# Reading a nanobody interface on elongation factor 1-beta

The starting design is a 118-residue nanobody that lays its three CDR loops against the beta strands of elongation factor 1-beta from Thermoprotei. All structures and binding effects described here are computed, not measured.

Target sequence: MARVAVLIRVLPEDAELKPEELKNRIAEKLPQKYQIAQYQAEPIAFGLEALRMVIFMPEETEGGTEELETIIQSVPGVSQLDVLNVTRLQE

Starting binder: EVQLVESGGGVVQPGGSLRLSCAASGFTISTGAMYWYRQAAGIERELIATILADGTAKYVDSVKGRFTISRDNSENTMYLQMNSLRAEDTGLYYCARLDLLELVKKYWGQGTLVTVSS

A model of the two together, with the target as the first chain:
């Protein structure tokens, strides 16, 4: 069963909301078919940090990344979400 | 500098158990995917277990129900609990880290030898 890795960058609404907490909030809302494979803080400027994540999802997911994006955008504290890359995984 | 160091290998009889450790330095083990591979003599390395940042664990069929991957974030260490060992489990066991944020680079440990024999 083929999966894809989705590279996402998420900006918090507030510089005091740190990437670890933002990741936890996102994890609470994600359906099980979306798995957080990797995450990292990315310094932007003046104490503001973005959350970079790699999310695994089934390649055959209807609508591609649309549902994933909608869910993440709905998480309290998310200001902006960018899908940076989608790559098919070899299994 | 990223470094992975495996330990815990040894000689065990069929049906026995071993716990392997993979101590990580240079990165935080809980932020990304970690892998166990094994390599029997004369064969290519085989992925056997995966643990993702969110804790999701996956296994190949040959080890499901016998092996358990886990980690201790406070010690920055991953484990492989191997139960009901069989002769065909003999080989070098490697841990690995795949960094999907930096050009899909994979980091390897040196390996720890597991021998299952009577």
């Amino acid at each position: 069963m083929a999966r894809v890795a989705v590279l996402i960058r998420v900006l918090p609404e507030d510089a005091e909301l740190k990437p670890e907490e933002l990741k936890n909030r996102i994890a609470e809302k994600l359906p099980q078919k979306y798995q957080i494979a990797q995450y990292q803080a990315e310094p932007i400027a003046f104490g503001l940090e973005a959350l970079r994540m790699v999310i695994f999802m089934p390649e055959e997911t209807e609508g591609g990344t649309e549902e994933l994006e909608t869910i993440i955008q709905s998480v309290p504290g998310v200001s902006q979400l960018d899908v940076l890359n989608v790559t098919r995984l070899q299994e | 500098e990223v470094q992975l160091v495996e330990s815990g290998g040894g000689v065990v009889q069929p049906g026995g158990s071993l716990r392997l450790s993979c101590a990580a330095s240079g990165f935080t083990i809980s932020t990304g995917a970690m892998y166990w591979y094994r390599q029997a003599a004369g064969i290519e390395r085989e992925l056997i277990a995966t643990i993702l940042a969110d804790g999701t664990a996956k296994y190949v069929d040959s080890v499901k129900g016998r092996f358990t991957i886990s980690r201790d974030n406070s010690e920055n260490t991953m484990y492989l609990q191997m139960n009901s060992l069989r002769a065909e489990d003999t080989g070098l066991y490697y841990c690995a880290r795949l960094d999907l944020l930096e050009l899909v680079k994979k980091y390897w440990g040196q390996g720890t030898l597991v021998t299952v024999s009577s």

Numbering runs sequentially along each chain and follows no antibody scheme. In CDR1 and CDR2, binder residues Thr31, Ala33, Ala53 and Asp54 make backbone-to-backbone hydrogen bonds along the target strand from Ile36 to Tyr39. In CDR3, Leu100 and Leu101 rest around target Val54. Each trial makes one or more swaps in the working design, the best binder so far, and is compared with it.

## CDR2 along the target strand

Trial 1 is L52F+A53S. Binder Leu52 lies against target Gln35, Ala37 and Phe56, while binder Ala53 nestles among target Ile36, Ala37 and Tyr39. Taken as a pair, the swaps appear to disfavor binding strongly. No reliable bound structure emerges. Both side chains grow, so crowding is plausible, though their effects cannot be separated.

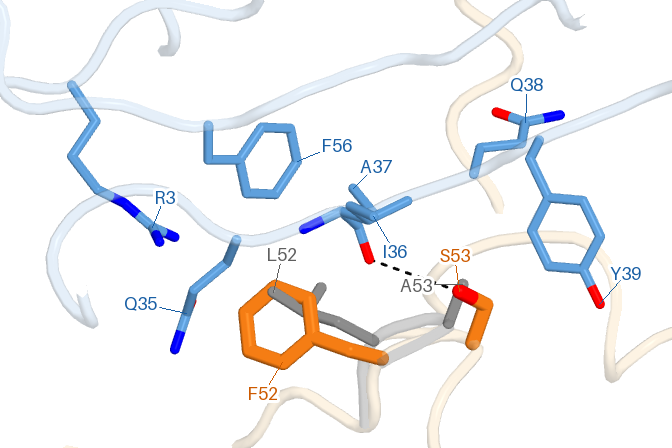
L52F+A53S near target Gln35, Ala37, Tyr39 and Phe56, with old side chains gray, new ones orange and target residues blue. In every panel, a dashed line is a polar contact in that particular model; the text counts only contacts that most of the models share.

Trial 2, T31D+L52D+A53T+L98D, changes the same CDR2 pair along with Thr31, which touches target Tyr39, and Leu98, which grazes target Gln38. Introduced into the binder, these swaps give a predicted affinity that is severely compromised. The binder's placement becomes uncertain. Burying new carboxylates may be costly, especially where leucine covered nonpolar surface.

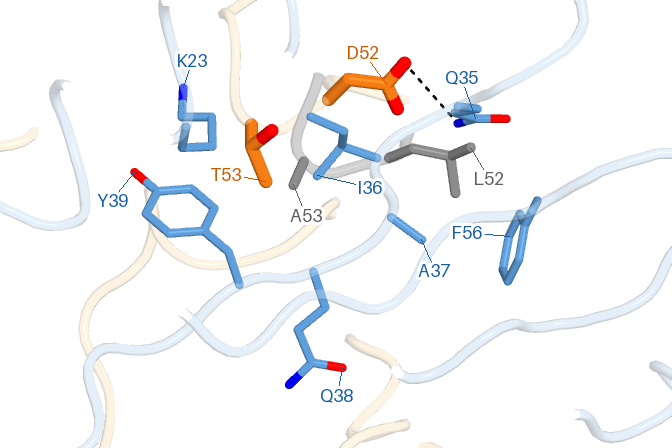
L52D and A53T beside target Gln35, Ala37, Tyr39 and Phe56.

Trial 3 is T31L+D54M+T56H+D99N. Binder Thr31 and Asp54 bond to the backbone of target Tyr39 and Ile36, respectively; binder Thr56 brushes target Gln35, and binder Asp99 bonds to target Gln38. The computed verdict is a large loss. No dependable complex is modelled, perhaps because several small polar groups give way to bulkier ones.

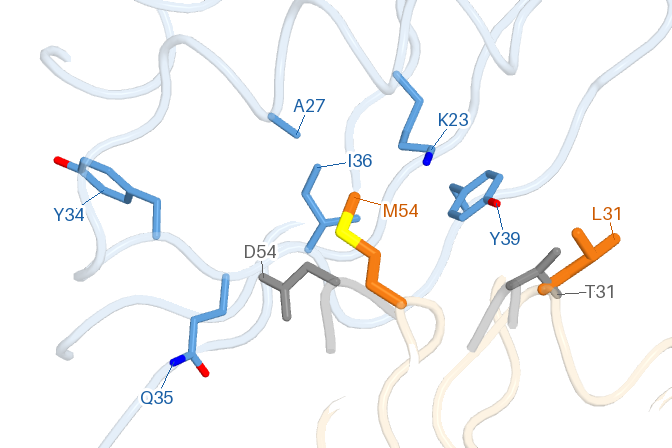
T31L and D54M with target Lys23, Gln35, Ile36 and Tyr39.

Trial 4, A53T+L98G, replaces the alanine tucked against the target strand and the leucine skimming target Gln38. This variant is likely to bind far less avidly than the working design. Its position on the target is unresolved. Branched threonine might obstruct the strand pairing, or glycine might loosen CDR3.

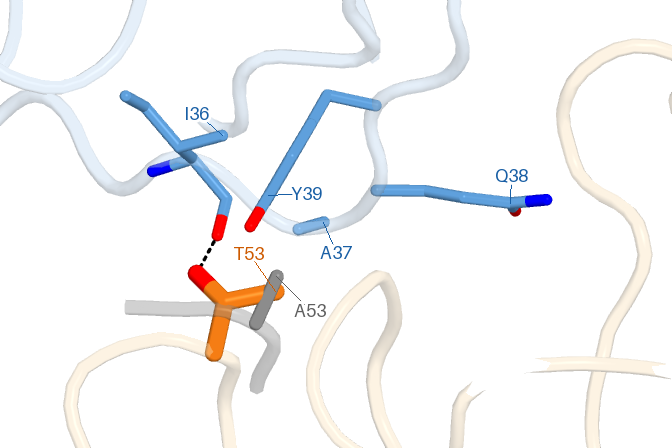
A53T beside target Ile36, Ala37, Gln38 and Tyr39.

## Around target Gln38

Trial 5 is R97L+D99K. Binder Arg97 only just reaches target Gln38, to which binder Asp99 hydrogen-bonds. By prediction, these swaps make the nanobody bind much worse. There is no trustworthy structure to inspect, but removing one charge and reversing another could disturb both the hydrogen bond and the shape of CDR3.

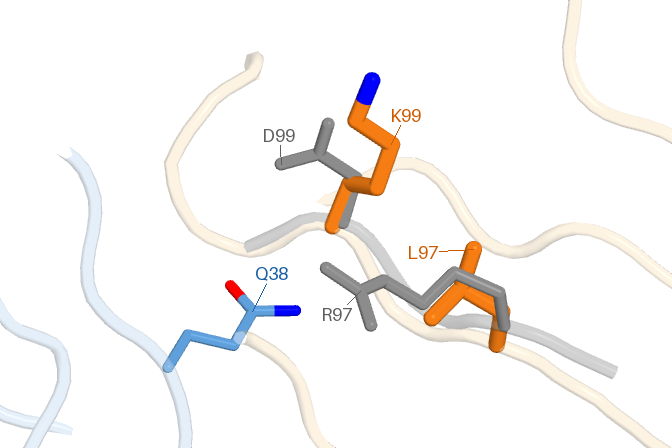
R97L+D99K near target Gln38.

Trial 6 is G32D, at a CDR1 glycine in faint contact with target Ala37 and Gln38. If the binder takes on G32D, its engagement with the target is expected to be enhanced. The aspartate rests against target Gln38 and hydrogen-bonds to it. A carboxylate suits glutamine's amide, which probably outweighs the packing that CDR2 gives up at target Gln35 and Ile36. G32D becomes the first swap carried forward.

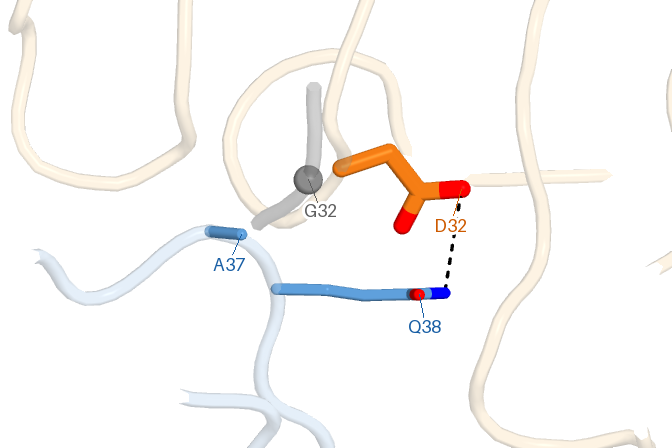
G32D with target Ala37 and Gln38.

Trial 7 is L101K. Binder Leu101 lies across target Gln38, Gln40, Arg52 and Val54, and its backbone bonds to that arginine. Taken on its own, L101K is predicted to disfavor binding heavily. No convincing docking is found. A likely reason is repulsion between the lysine and target Arg52.

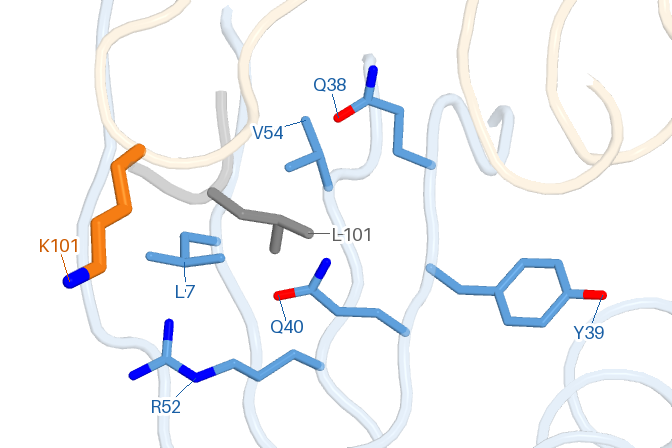
L101K among target Gln38, Gln40, Arg52 and Val54.

## CDR2 and its neighboring loops

Trial 8 is A57I, at a CDR2 position with no lasting target contact. Introduced into the binder, A57I gives a computed affinity that is improved. The isoleucine makes no lasting contact either, although binder Asp54 regains its packing against target Gln35. The contacts do not really explain the gain; the branched side chain may steady the loop. A57I joins the working design.

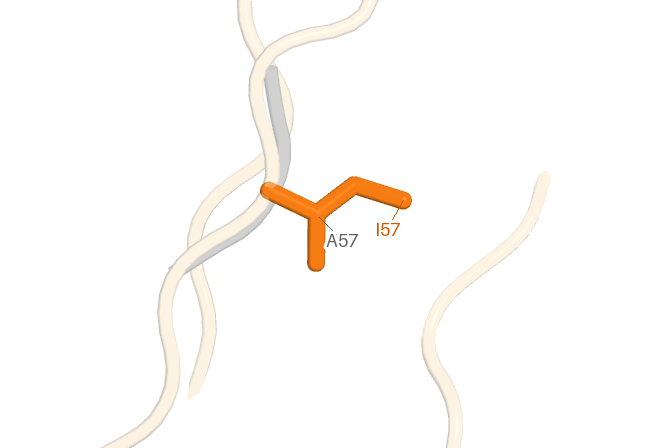
A57I, with no target residue close enough to be drawn.

Trial 9, D54L+L101F, replaces the aspartate bonded to the backbone of target Ile36 and the leucine beside target Arg52. The predicted verdict is a loss. Binder Leu54 touches target Lys23, Ile36 and Tyr39, the phenylalanine spreads to target Leu7, Tyr39 and Met53, and binder Thr56 bonds to target Gln35. However, binder positions 53 and 54 lose their hydrogen bonds to target Ile36, and position 101 loses its bond to target Arg52. Wider packing seems a poor exchange for those bonds.

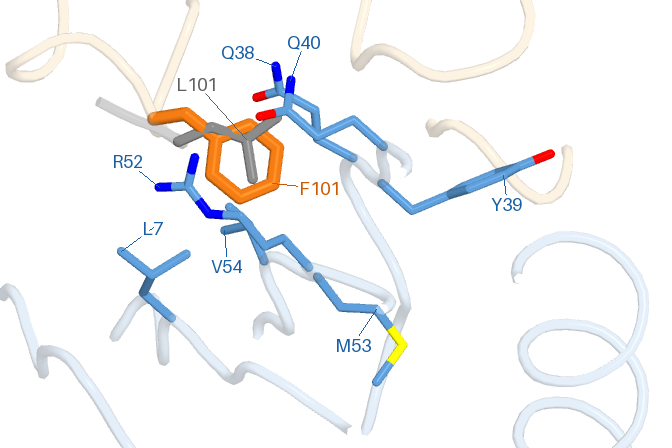
L101F among target Leu7, Gln38, Gln40, Arg52 and Val54.

Trial 10 is D32S+L52F. Binder Asp32 bonds to target Gln38, and binder Leu52 covers target Gln35, Ala37 and Phe56. The variant is expected to bind much less avidly than the working design. It cannot be placed with confidence. Serine may be too short for the bond, or phenylalanine too large for the site, as trial 1 also suggests.

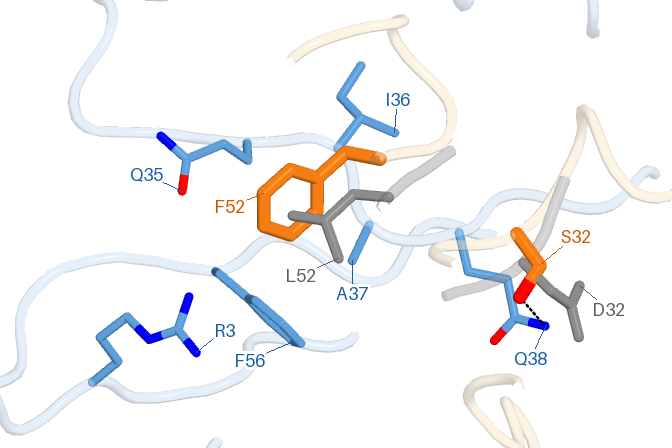
D32S+L52F near target Gln35, Ala37, Gln38 and Phe56.

Trial 11 is A33R, at a CDR1 alanine whose backbone pairs with target Ala37. In the computation, A33R makes the nanobody bind far worse. The bound arrangement is doubtful. Backbone pairing needs a close approach, which probably leaves too little room for arginine.

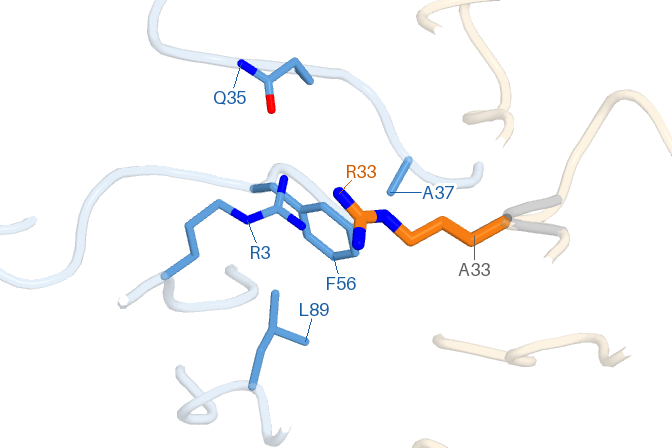
A33R laid onto the earlier design's pose, near target Arg3, Ala37 and Phe56.

Trial 12 is L52I, again at the leucine facing target Gln35, Ala37 and Phe56. If the binder takes on L52I, its predicted engagement is preserved. Isoleucine keeps target Ala37 and Phe56 but lets go of Gln35. Binder Ala53 trades a bond to target Ile36 for packing against target Ala37, and binder Leu47 reaches target Glu91. An aliphatic side chain of equal size seems tolerated, but the working design keeps leucine.

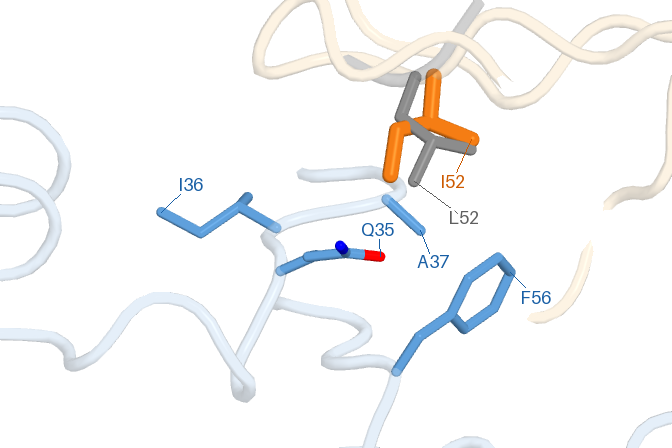
L52I beside target Gln35, Ile36, Ala37 and Phe56.

Trial 13, A33V+A53K+D54T+L100M, alters three binder residues paired with the backbone at target Ile36 and Ala37, plus the leucine over target Val54 and Phe56. Taken together, the swaps are predicted to disfavor binding sharply. No credible complex results. Extra bulk along the paired strand is a possible cause, though no single swap can be blamed.

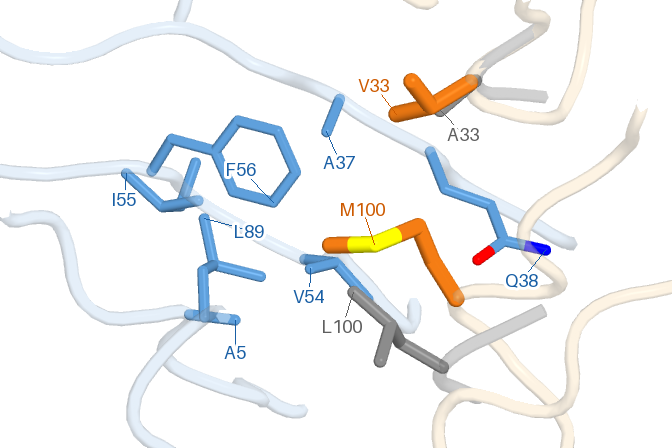
A33V and L100M laid onto the earlier design's pose, near target Ala37, Gln38, Val54 and Phe56.

## The polar flanks of the site

Trial 14 is K58H+L101D. Binder Lys58 sits near the like charge of target Arg3, and binder Leu101 leans on target Arg52 and its neighbors. Introduced together, the swaps give a modelled affinity that is improved. Binder Asp101 forms a salt bridge with target Arg52, while binder His58 makes no persistent contact. Hydrogen bonds also shift: binder Thr31, Ala33 and Leu98 gain them, and Ala53 and Asp99 lose them. The salt bridge, relief of repulsion, or both could be responsible. Both swaps are carried forward.

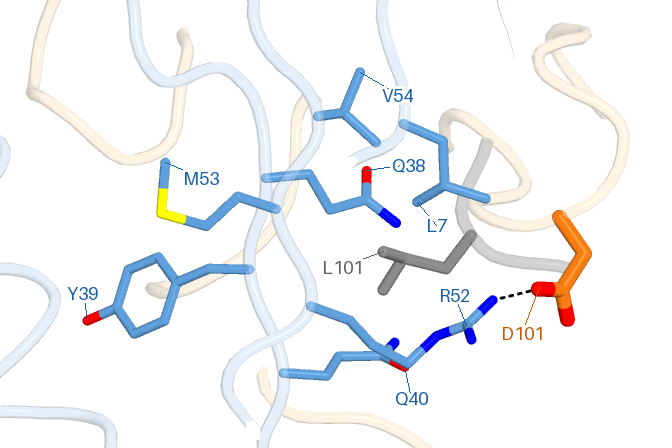
L101D among target Gln38, Gln40, Arg52 and Val54.

Trial 15 is D99S, at a binder aspartate that now only grazes target Gln38. The computed verdict is a loss. Serine finds no stable partner, binder Leu98 and Leu100 slip off target Val54, and binder Ala33 loses its bond to target Gln38. The aspartate may therefore help hold CDR3 in shape even when its own contact is slight.

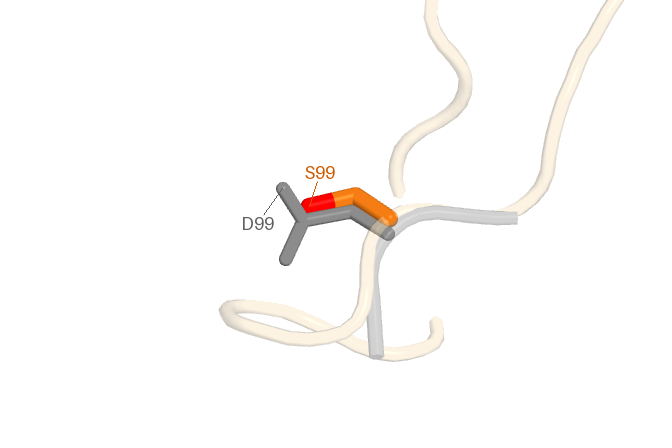
D99S, with no target residue near enough to be shown.

## From the paired strand across the sheet

Trial 16 is A53L. Binder Ala53 pairs with the backbone of target Ala37 and touches target Tyr39. The A53L variant is predicted to bind far less avidly than the working design. It has no well-defined seat on the target. This single swap suggests that position 53 lacks spare room, consistent with the mixed trials that place serine, threonine or lysine there.

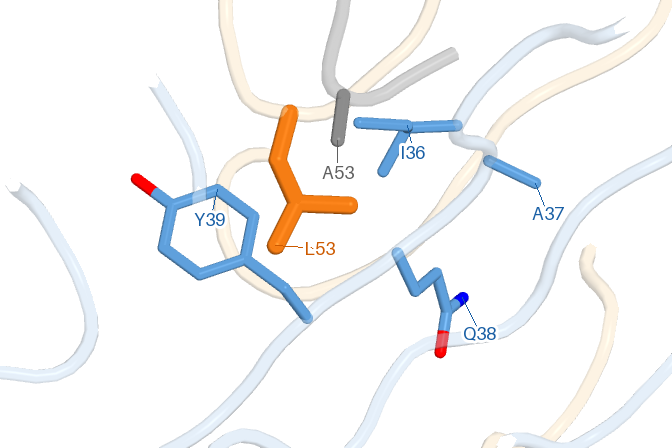
A53L beside target Ile36, Ala37, Gln38 and Tyr39.

Trial 17 is D54W. Binder Asp54 uses both backbone and side chain to bond to the backbone of target Ile36. The prediction is that D54W makes the nanobody bind much worse. No reliable contacts can be assigned. Tryptophan cannot accept hydrogen bonds as a carboxylate does, and its bulk may add to the cost.

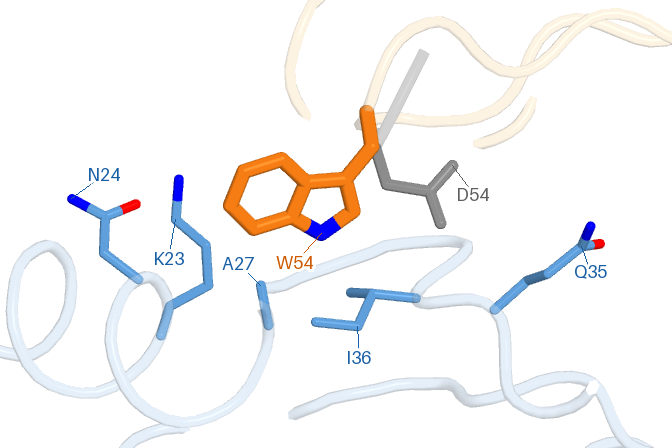
D54W near target Lys23, Asn24, Ala27, Gln35 and Ile36.

Trial 18 is L98I+L100Y+D101L+K105S. Binder Leu98 currently covers target Val54 and Phe56, and binder Leu100 touches target Leu7, Gln38, Gln40 and Val54. Binder Asp101 holds the salt bridge, and binder Lys105 bonds to the backbone of target Gln90. If the binder takes on these swaps, its engagement is expected to be enhanced.

Binder Tyr100 spans target Ala5, Val54, Phe56, Thr87 and Leu89 and bonds to the backbone of target Gln90. Binder Ile98 also meets that glutamine, binder Leu101 recovers its earlier contacts, and binder Ser105 has no steady partner. A ring tipped with a hydroxyl plausibly suits this nonpolar patch and its polar rim, but the gain belongs to the whole set, which is kept.

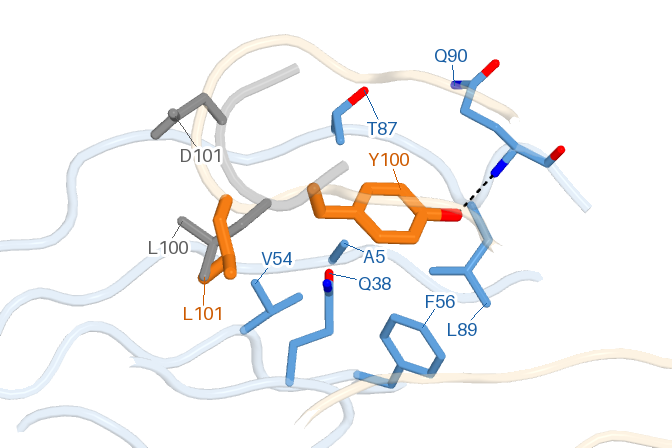
L100Y and D101L with target Ala5, Gln38, Val54, Phe56, Leu89 and Gln90.

## The interface as a whole

The best design comes from trial 18 and is predicted to bind far better than the start, with a confidently modelled interface. It carries G32D+A57I+K58H+L98I+L100Y+K105S, with position 101 back at leucine.

Final binder: EVQLVESGGGVVQPGGSLRLSCAASGFTISTDAMYWYRQAAGIERELIATILADGTIHYVDSVKGRFTISRDNSENTMYLQMNSLRAEDTGLYYCARIDYLELVSKYWGQGTLVTVSS

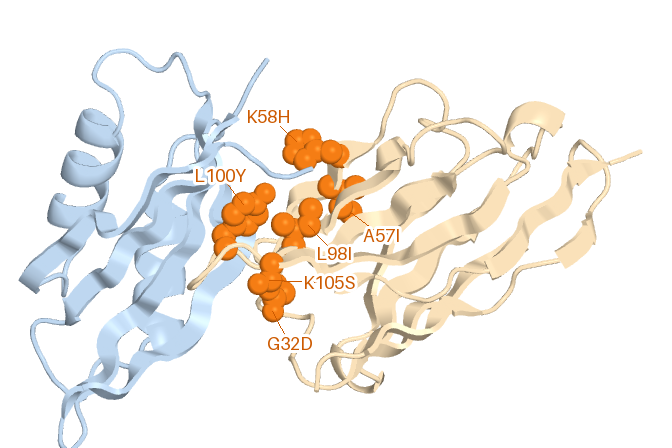
The final complex, with the target pale blue, the binder pale orange and side chains that differ from the start as orange spheres.

The predictions favor a binder whose positions 31, 33, 53 and 54 pair closely with the target backbone from Ile36 to Tyr39. Alanine suits binder positions 33 and 53, aspartate suits 54, and leucine or isoleucine at 52 covers target Ala37 and Phe56. Aspartates at binder positions 32 and 99 engage target Gln38, while isoleucine at binder position 57 seems to help indirectly.

In CDR3, the best combination lays Tyr100 over target Val54 and Phe56, although tyrosine is never tested alone. Binder position 101 can offer target Arg52 either leucine packing or an aspartate salt bridge.

The predictions argue against bulk at binder positions 33 and 53, against giving up Asp54 or Asp99, and against a positive charge at 101. Phenylalanine or aspartate at binder position 52 is also suspect, though only from mixed trials. Overall, they favor extra packing that leaves the hydrogen bonds along the target strand in place.